# An antibody Fv against a DUF2007 domain

The site posed a mixed chemical problem. On the DUF2007 domain-containing protein of a Flavobacteriales bacterium, a binder had to meet the backbone of a strand, helices bearing both acidic and hydrophobic side chains, and a charged tail.

Target sequence: MNQNKWITLVKTSKPYQLNLIKGKLLENEIHAVIINKIDSSYLNFGEAELKVLESDFERAQEILNDVEK

Starting Fv: VH: QVQLVQSGAEVKETGESLNISCKVSGNSPTYSWISWVRQMPGNGLEWMGRIGSLRGYTNYRPSFQGHVTISADKSTSTAYLQWRSLKASDTAMYYCARSYYDPEKSVVPTFTLQIWGQGTMVTVSS VL: EIVMTQSPLTLPVTPGAPASISCRSSQSLFFLGLANKLDWYLQKPGQSPQLLIYLASNRASGVPDRFSGSGSGTDFTLKISRVEAEDVGVYYCMQTLRYNDFGQGTRLEIK

The two are predicted to dock like this:
């Protein structure tokens, strides 16, 4: 049975930037998931992660290379 | 230990075809790309394009698209740079270089050229 | 195409002295405010290029700590705190934001 793997593409302590990336990927028909592991208590510890499916990884990385346009 | 081993030097005439290779030896990471880089005699480095090892997605510098073909054979872990018809201006050293991405360690994806082949000298005479 | 401009193009240095190489890009390399997509490479005489610094400031494995990278946006610097004879070669910056554009190279020479 083939397992569909989610691969971390970006980690950041500044998670709102991940929504921009997710939007760009979706414009290209690539679904991304954001996993926010940042503790929002007094001190923001941890990181958020943006993940894509392994089958989309190569395209996703090339799309991110051209995000500003 | 991972190494990129390139095919040997070539001496060709204009109009001939050519295929040079870059074999990845050792354990290869799943998420990797092979780039080709040209260095004309006495000149700097010029990125030509790359190919992904997982799905074979290619990206070319526009000036090279249509002039060369980048391909790979996943079963032999080998990437290729091909010309249909060589020109004298193709005389150069050609390097392959590998980028890889470790999803457990990386913060942002990048196409850093982490490991380089030894180079293939191509000489094209008219 | 992102134009990468290095300065100086030739850098003669006395052994033991510091060295500094500048790289300027025609566009910001600061990807979404997260990372500067700029690498540094050294090509020693007769050798393939080798990675020194990635993402502006991270030393590659095995690179001595006398090498450091800094800068952000369009202006980047490679510093060598004390130049050794083995550091002779051509240094290239390379952007990885859109395609991969190299600078012209800086030839470091021992005088």
């Amino acid at each position: 049975m083939n397992q569909n793997k989610w691969i971390t593409l970006v980690k950041t302590s500044k998670p709102y930037q991940l929504n921009l990336i997710k939007g760009k990927l979706l414009e290209n028909e690539i679904h991304a998931v954001i996993i926010n592991k940042i503790d929002s208590s007094y001190l923001n510890f941890g990181e958020a992660e943006l993940k894509v499916l392994e089958s989309d990884f190569e395209r996703a990385q090339e799309i991110l290379n051209d995000v500003e346009k | 230990q991972v190494q990129l081993v390139q095919s040997g030097a070539e001496v060709k005439e204009t109009g001939e075809s050519l295929n040079i290779s870059c074999k990845v030896s050792g354990n290869s990471p799943t998420y990797s790309w092979i780039s080709w880089v040209r260095q004309m005699p006495g000149n700097g480095l010029e990125w030509m394009g790359r190919i992904g090892s997982l799905r074979g997605y290619t990206n070319y510098r526009p000036s090279f698209q249509g002039h060369v073909t980048i391909s790979a054979d996943k079963s032999t872990s080998t990437a290729y740079l091909q010309w249909r018809s060589l020109k004298a201006s193709d005389t150069a050293m050609y390097y392959c270089a590998r980028s890889y991405y470790d999803p457990e360690k990386s913060v942002v994806p990048t196409f850093t050229l982490q490991i380089w082949g030894q180079g293939t000298m191509v000489t094209v005479s008219s | 195409e992102i134009v990468m401009t290095q300065s100086p193009l030739t850098l003669p240095v006395t052994p033991g002295a510091p060295a500094s190489i500048s790289c300027r890009s025609s566009q910001s390399l600061f990807f979404l405010g997260l990372a500067n997509k700029l690498d540094w490479y050294l090509q020693k005489p007769g050798q393939s290029p080798q990675l020194l610094i990635y993402l502006a400031s991270n030393r590659a494995s095995g690179v001595p700590d006398r090498f450091s990278g800094s800068g952000s946006g369009t202006d980047f610097t490679l510093k060598i705190s004390r130049v050794e004879a083995e550091d002779v070669g051509v240094y290239y910056c390379m952007q990885t934001l859109r395609y991969n554009d190299f600078g012209q190279g800086t030839r470091l020479e021992i005088k």

All structures and outcomes were computed, and none was confirmed by experiment. Residues are numbered sequentially along each chain. Each trial made one replacement in the incumbent, the best design up to that point.

## Heavy-chain Ser106Thr

Ser106, in CDR-H3, only grazed target Lys11. According to the prediction, Ser106Thr made the binder no better or worse at holding the target. Threonine stayed equally peripheral, its extra methyl apparently finding no partner, and serine was kept.

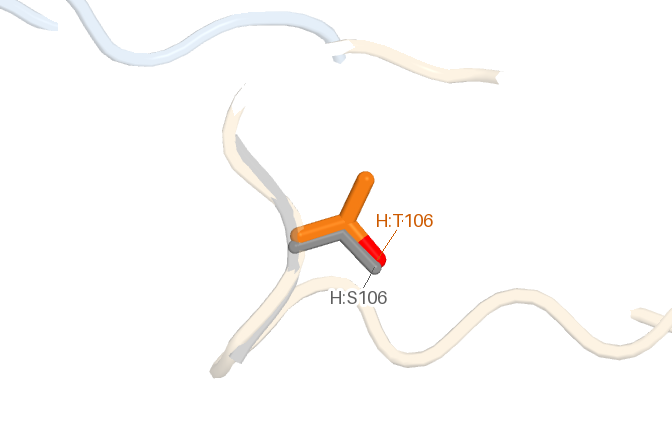
Heavy-chain Ser106Thr, with no target residue near enough to draw; in the close-ups, old side chains are gray, new ones orange and target residues blue. Only one of the repeated predictions is pictured each time, with dashes for its possible hydrogen bonds; the text follows the consensus of the predictions, so the two can differ.

## Heavy-chain Val107Arg

Val107, in CDR-H3, shared a backbone-to-backbone hydrogen bond with target Lys11. Predicted binding of the Val107Arg variant showed a gain over the incumbent. Arginine preserved that bond, packed against Lys11 and formed a salt bridge with target Glu47. Its reach to the carboxylate probably outweighed the like charge of the lysine. The replacement was carried forward.

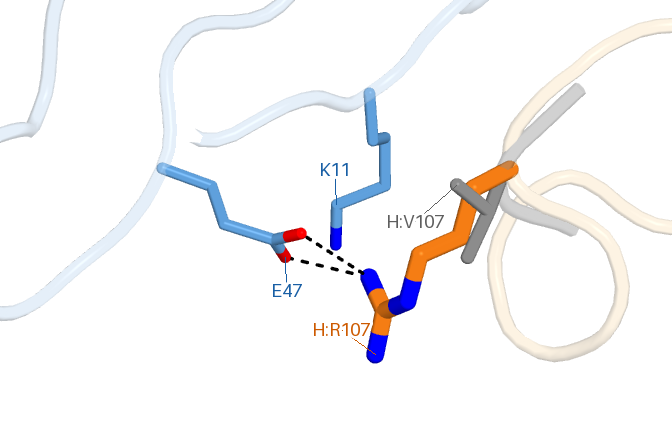
Heavy-chain Val107Arg with target Lys11 and Glu47.

## Light-chain Gly33Leu

Gly33, in CDR-L1, made a backbone hydrogen bond to target Lys14. When Gly33Leu was introduced, the modelled complex was about as tight as before. The bond persisted and leucine added no packing of its own, suggesting that the backbone did the work here. Glycine remained.

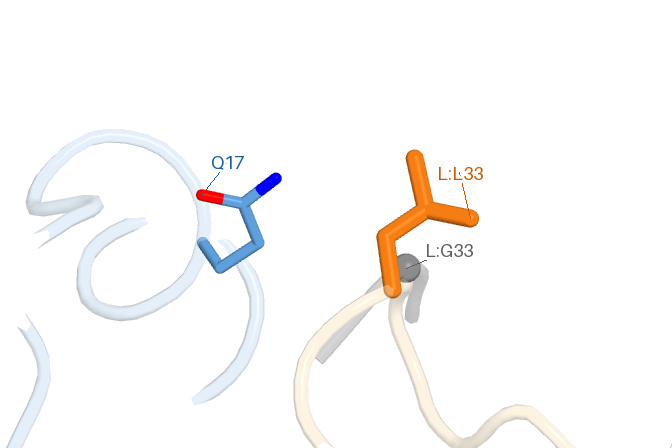
Light-chain Gly33Leu with target Gln17.

## Heavy-chain Arg55Asn

Arg55, in CDR-H2, lay against target Ser55 and Glu58 and bonded to the latter through its backbone. The prediction was that Arg55Asn made the binder better at holding the target. Asparagine kept only the backbone bond. Elsewhere, heavy-chain Asn59 and light-chain Tyr99 gained packing on target Val67, and Tyr99 bonded to the backbone of target Glu68, while heavy-chain Arg50 lost its salt bridge to target Glu62. The shorter side chain may have let the Fv settle toward the tail. This variant became the incumbent.

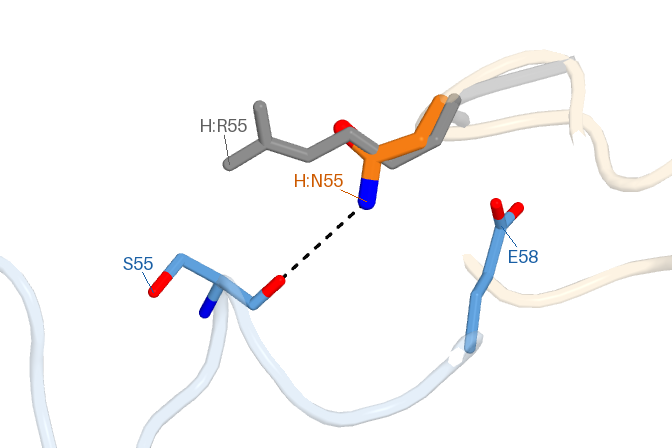
Heavy-chain Arg55Asn with target Ser55 and Glu58.

## Light-chain Lys37Tyr

Lys37, in CDR-L1, made glancing contact with target Leu64. For Lys37Tyr, computed binding showed a loss relative to the incumbent. Tyrosine merely brushed target Asn65, and heavy-chain Arg50 exchanged its hydrogen bond to that residue for the Glu62 salt bridge. The ring may have shifted the fit indirectly, and it was not retained.

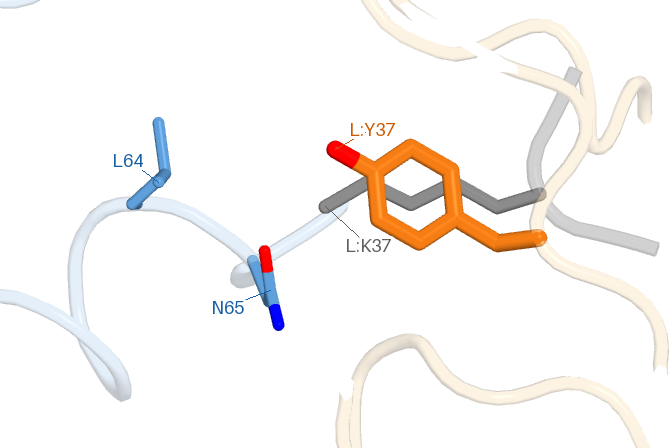
Light-chain Lys37Tyr with target Leu64 and Asn65.

## Heavy-chain Val108Ile

Val108, in CDR-H3, scarcely reached target Val10. With Val108Ile in place, the predicted complex was far weaker. Isoleucine made the same marginal contact, but heavy-chain Trp33 moved from target Glu62 to Phe57 and Gln61, and Arg50 released target Asn65. An added methylene may have disturbed the loop, although the contacts did not explain so large a loss. Valine stayed.

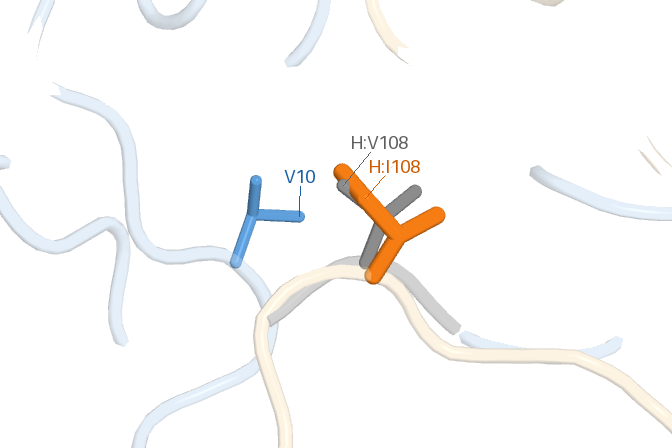
Heavy-chain Val108Ile with target Val10.

## Light-chain Phe31Leu

Phe31, in CDR-L1, rested on target Leu64. According to the prediction, Phe31Leu left the binder worse at holding the target. Leucine still met Leu64, but heavy-chain contacts with target Asn65 and Val67 were lost. The broader aromatic ring probably filled this hydrophobic patch better, and it was kept.

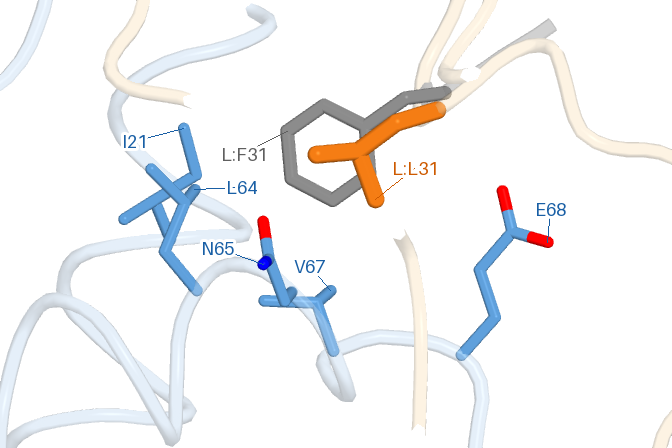
Light-chain Phe31Leu with target Ile21, Leu64, Asn65, Val67 and Glu68.

## Light-chain Tyr99Gly

Tyr99, in CDR-L3, covered target Val67, bonded to the backbone of Glu68 and used its own backbone to bond to Asn65. Modelled binding of Tyr99Gly fell below that of the incumbent. Glycine retained only the Asn65 bond. Tyrosine, which stayed, presumably suited the tail because it combined a nonpolar face with a hydrogen-bonding tip.

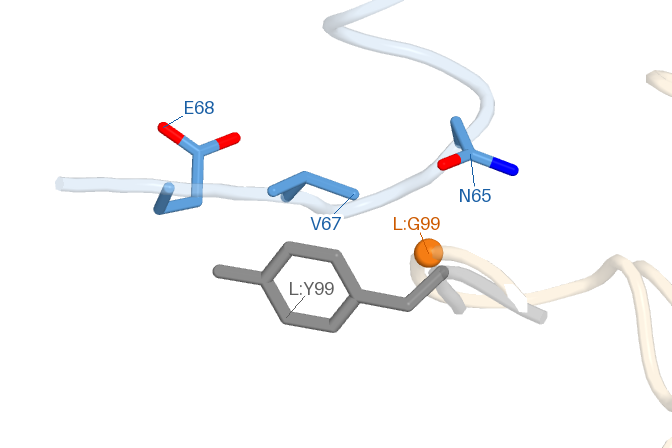
Light-chain Tyr99Gly with target Asn65, Val67 and Glu68.

## Heavy-chain Ser32Arg

Ser32, in CDR-H1, lay at the fringe of target Glu58. When Ser32Arg was introduced, the complex was predicted to be essentially no different in strength. Arginine formed no salt bridge, so proximity to an acid was apparently not enough without suitable geometry. The incumbent stood.

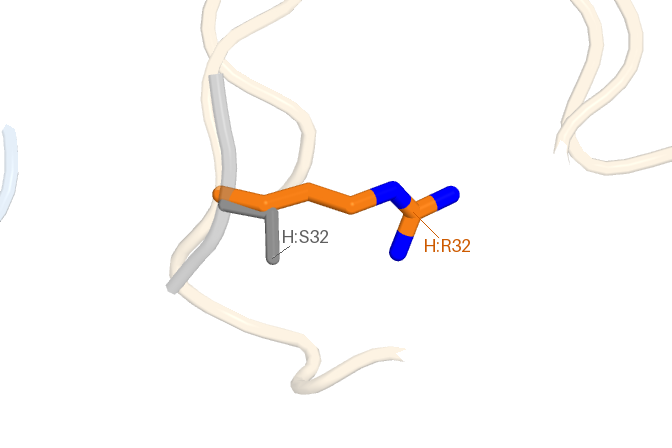
Heavy-chain Ser32Arg, with no target residue near enough to draw.

## Heavy-chain Pro109Val

Pro109, in CDR-H3, sat against Leu9 and Val10 of the target strand. By the prediction, Pro109Val weakened the binder's hold. Valine packed instead on helical target residues Phe57 and Gln61. The proline ring, which was retained, probably held the loop in a shape that fitted the strand.

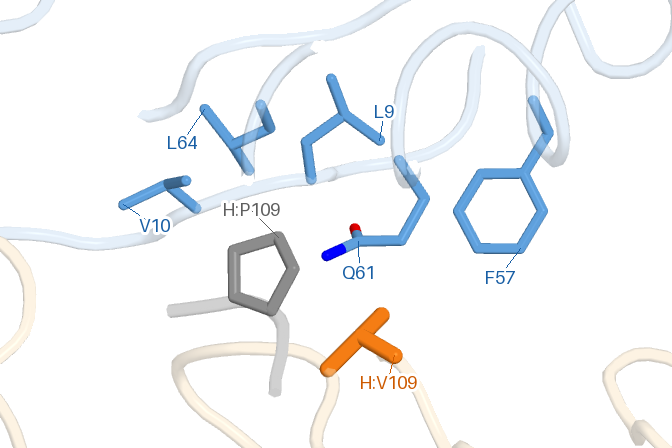
Heavy-chain Pro109Val with target Leu9, Val10, Phe57, Gln61 and Leu64.

## Light-chain Leu97Tyr

Leu97, in CDR-L3, hydrogen-bonded through its backbone to target Asn65. Binding computed for Leu97Tyr was a step down from the incumbent. That bond survived, but light-chain Tyr99 lost its bond to target Glu68, and heavy-chain Asn59 left target Val67. The larger ring may have unsettled the loop's grip on the tail, and leucine remained.

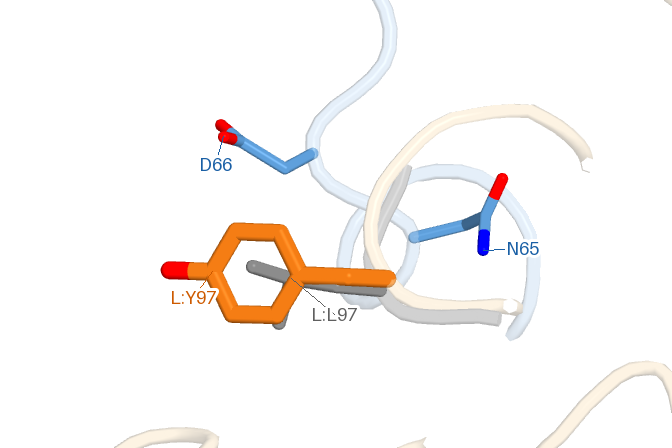
Light-chain Leu97Tyr with target Asn65 and Asp66.

## Heavy-chain Leu54Tyr

Leu54, in CDR-H2, met target Glu58 through both packing and a backbone hydrogen bond. On introducing Leu54Tyr, the modelled complex became weaker. Tyrosine kept both contacts, but heavy-chain Tyr57 came off Glu58 and heavy-chain Tyr31 came off target Ile7. The extra bulk seemed to be accommodated at the expense of neighbours, and the replacement was dropped.

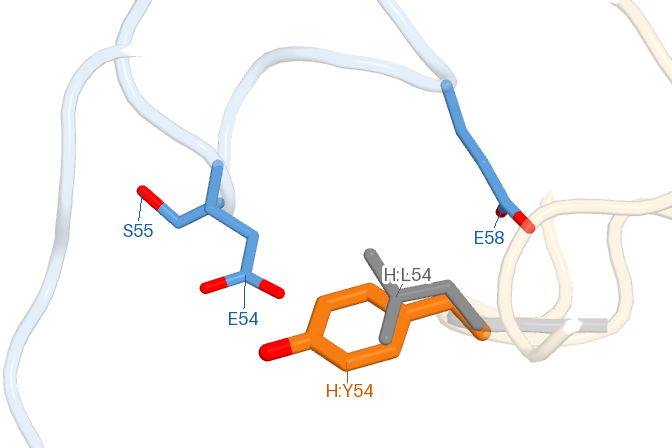
Heavy-chain Leu54Tyr with target Glu54, Ser55 and Glu58.

## Heavy-chain Arg107Pro

Arg107 bonded to the backbone of target Lys11, packed on that residue and paired with target Glu47. According to the prediction, Arg107Pro made the binder worse at holding the target. Proline kept a backbone bond but, like the original valine, offered neither the packing nor the salt bridge. This supported the inference that arginine's length and charge mattered, and arginine stayed.

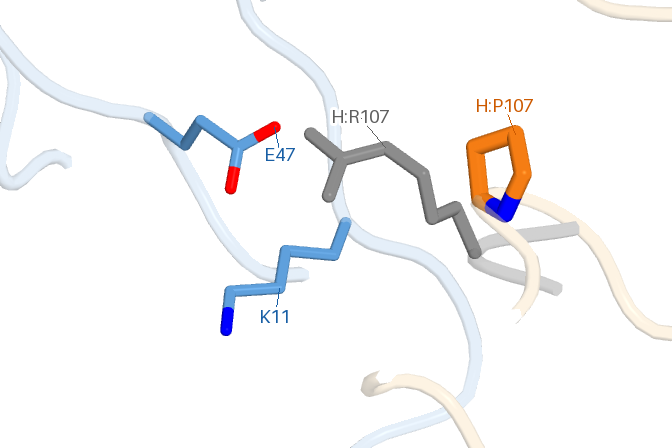
Heavy-chain Arg107Pro with target Lys11 and Glu47.

## Heavy-chain Leu54Arg

Leu54 still lay against target Glu58 and bonded to it through the backbone. The predicted result for Leu54Arg was a loss of binding relative to the incumbent. Arginine kept the bond, gave up the packing and formed no salt bridge despite the nearby acids. As with tyrosine at this position, heavy-chain Tyr57 lost its packing on Glu58, suggesting that the more compact leucine fitted best. Leucine was kept.

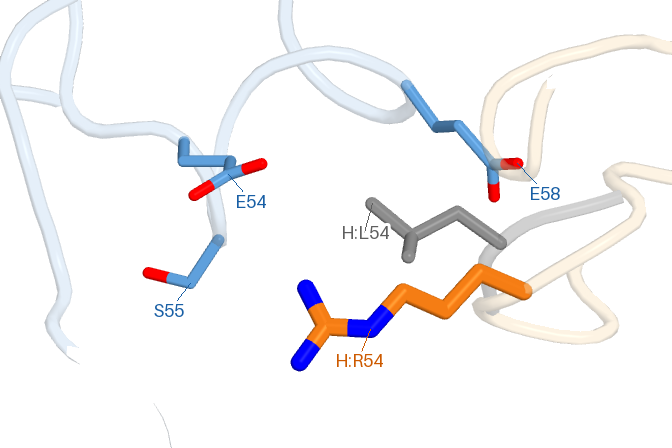
Heavy-chain Leu54Arg with target Glu54, Ser55 and Glu58.

## Light-chain Arg98Gln

Arg98, in CDR-L3, packed on target Asp66, bonded to its backbone and formed a salt bridge with target Glu68. When Arg98Gln was introduced, the computed complex was much weaker. Glutamine only skimmed the tail, and neighbouring Tyr99 lost its packing on target Val67. A shorter, neutral side chain apparently could not anchor this acidic segment, so arginine remained.

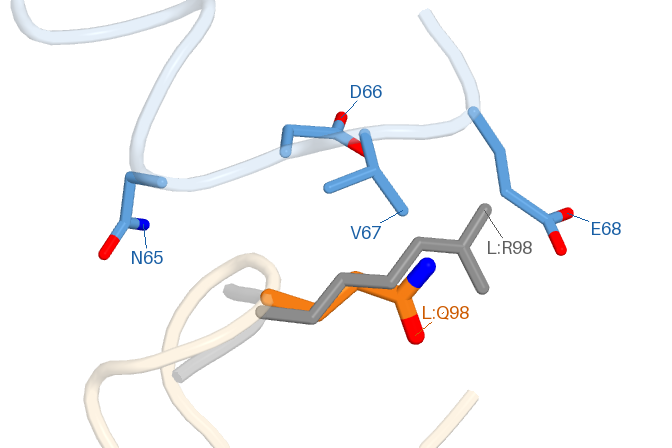
Light-chain Arg98Gln with target Asn65, Asp66, Val67 and Glu68.

## Heavy-chain Gly52Arg

Gly52, in CDR-H2, was only just in contact with target Glu58. The prediction had Gly52Arg holding the target far less well. The variant could not be placed on the target with confidence, so its contacts were uncertain. There may have been no room for a long side chain where this loop approached the helix. Glycine was retained.

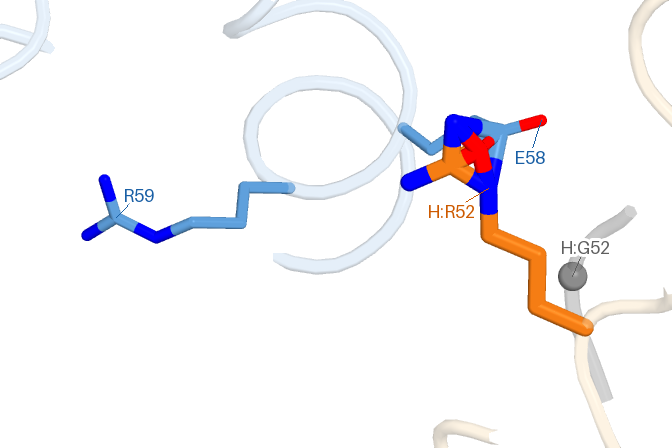
Heavy-chain Gly52Arg with target Glu58 and Arg59.

## Heavy-chain Arg50Gly

Arg50, in CDR-H2, hydrogen-bonded to target Asn65. Predicted binding of Arg50Gly showed a large loss against the incumbent. Glycine made no stable contact, heavy-chain Tyr57 lost its packing on target Glu62, and heavy-chain Asn59 lost its bond to Glu62 and its packing on target Val67. Arginine, which was kept, probably organized these neighbours besides supplying its own bond.

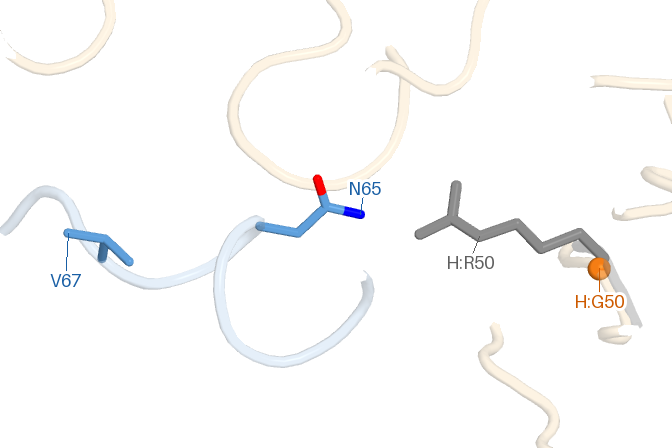
Heavy-chain Arg50Gly with target Asn65 and Val67.

## The resulting design

The best design carried heavy-chain Val107Arg and Arg55Asn. It was predicted to bind far better than the starting Fv, with a confidently modelled interface.

Final Fv: VH: QVQLVQSGAEVKETGESLNISCKVSGNSPTYSWISWVRQMPGNGLEWMGRIGSLNGYTNYRPSFQGHVTISADKSTSTAYLQWRSLKASDTAMYYCARSYYDPEKSRVPTFTLQIWGQGTMVTVSS VL: EIVMTQSPLTLPVTPGAPASISCRSSQSLFFLGLANKLDWYLQKPGQSPQLLIYLASNRASGVPDRFSGSGSGTDFTLKISRVEAEDVGVYYCMQTLRYNDFGQGTRLEIK

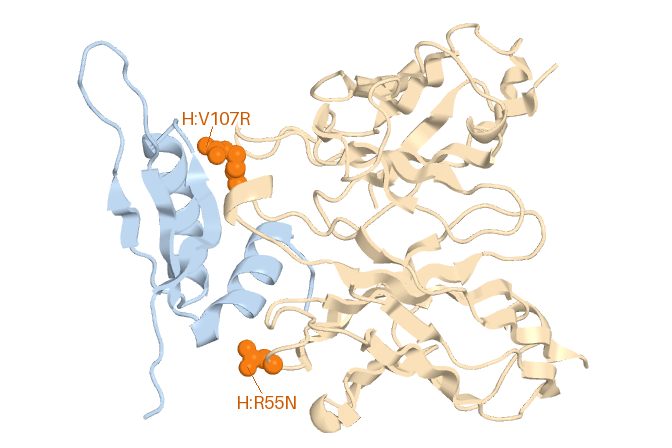
The final complex, with the target pale blue, the binder pale orange and the side chains that differ from the start as orange spheres.

## What the target wanted from a binder

The predictions favored long, positive side chains where they could reach a definite partner: heavy-chain Arg107 at target Glu47, light-chain Arg98 at target Asp66 and Glu68, and heavy-chain Arg50 at target Asn65. They favored aromatic cover for the hydrophobic residues near the tail, with light-chain Phe31 on target Leu64 and Tyr99 on target Val67.

Along the target strand, the preferred CDR-H3 had valine at 108 and proline at 109. Around target Glu58, the preferred CDR-H2 relied heavily on backbone bonds, with glycine at 52, leucine at 54 and asparagine rather than arginine at 55. Heavy-chain Tyr31, Trp33, Tyr57, Tyr101 and Phe111 supplied further packing, although no trial replaced them.

The predictions argued against extra bulk at heavy-chain 52, 54 and 108 or light-chain 37 and 97, and against adding arginine merely because an acid lay nearby. Heavy-chain 32 and 106 and light-chain 33 tolerated the replacements tried, without benefit. Overall, the models favored charge and shape that met a specific partner while leaving neighbouring contacts in place.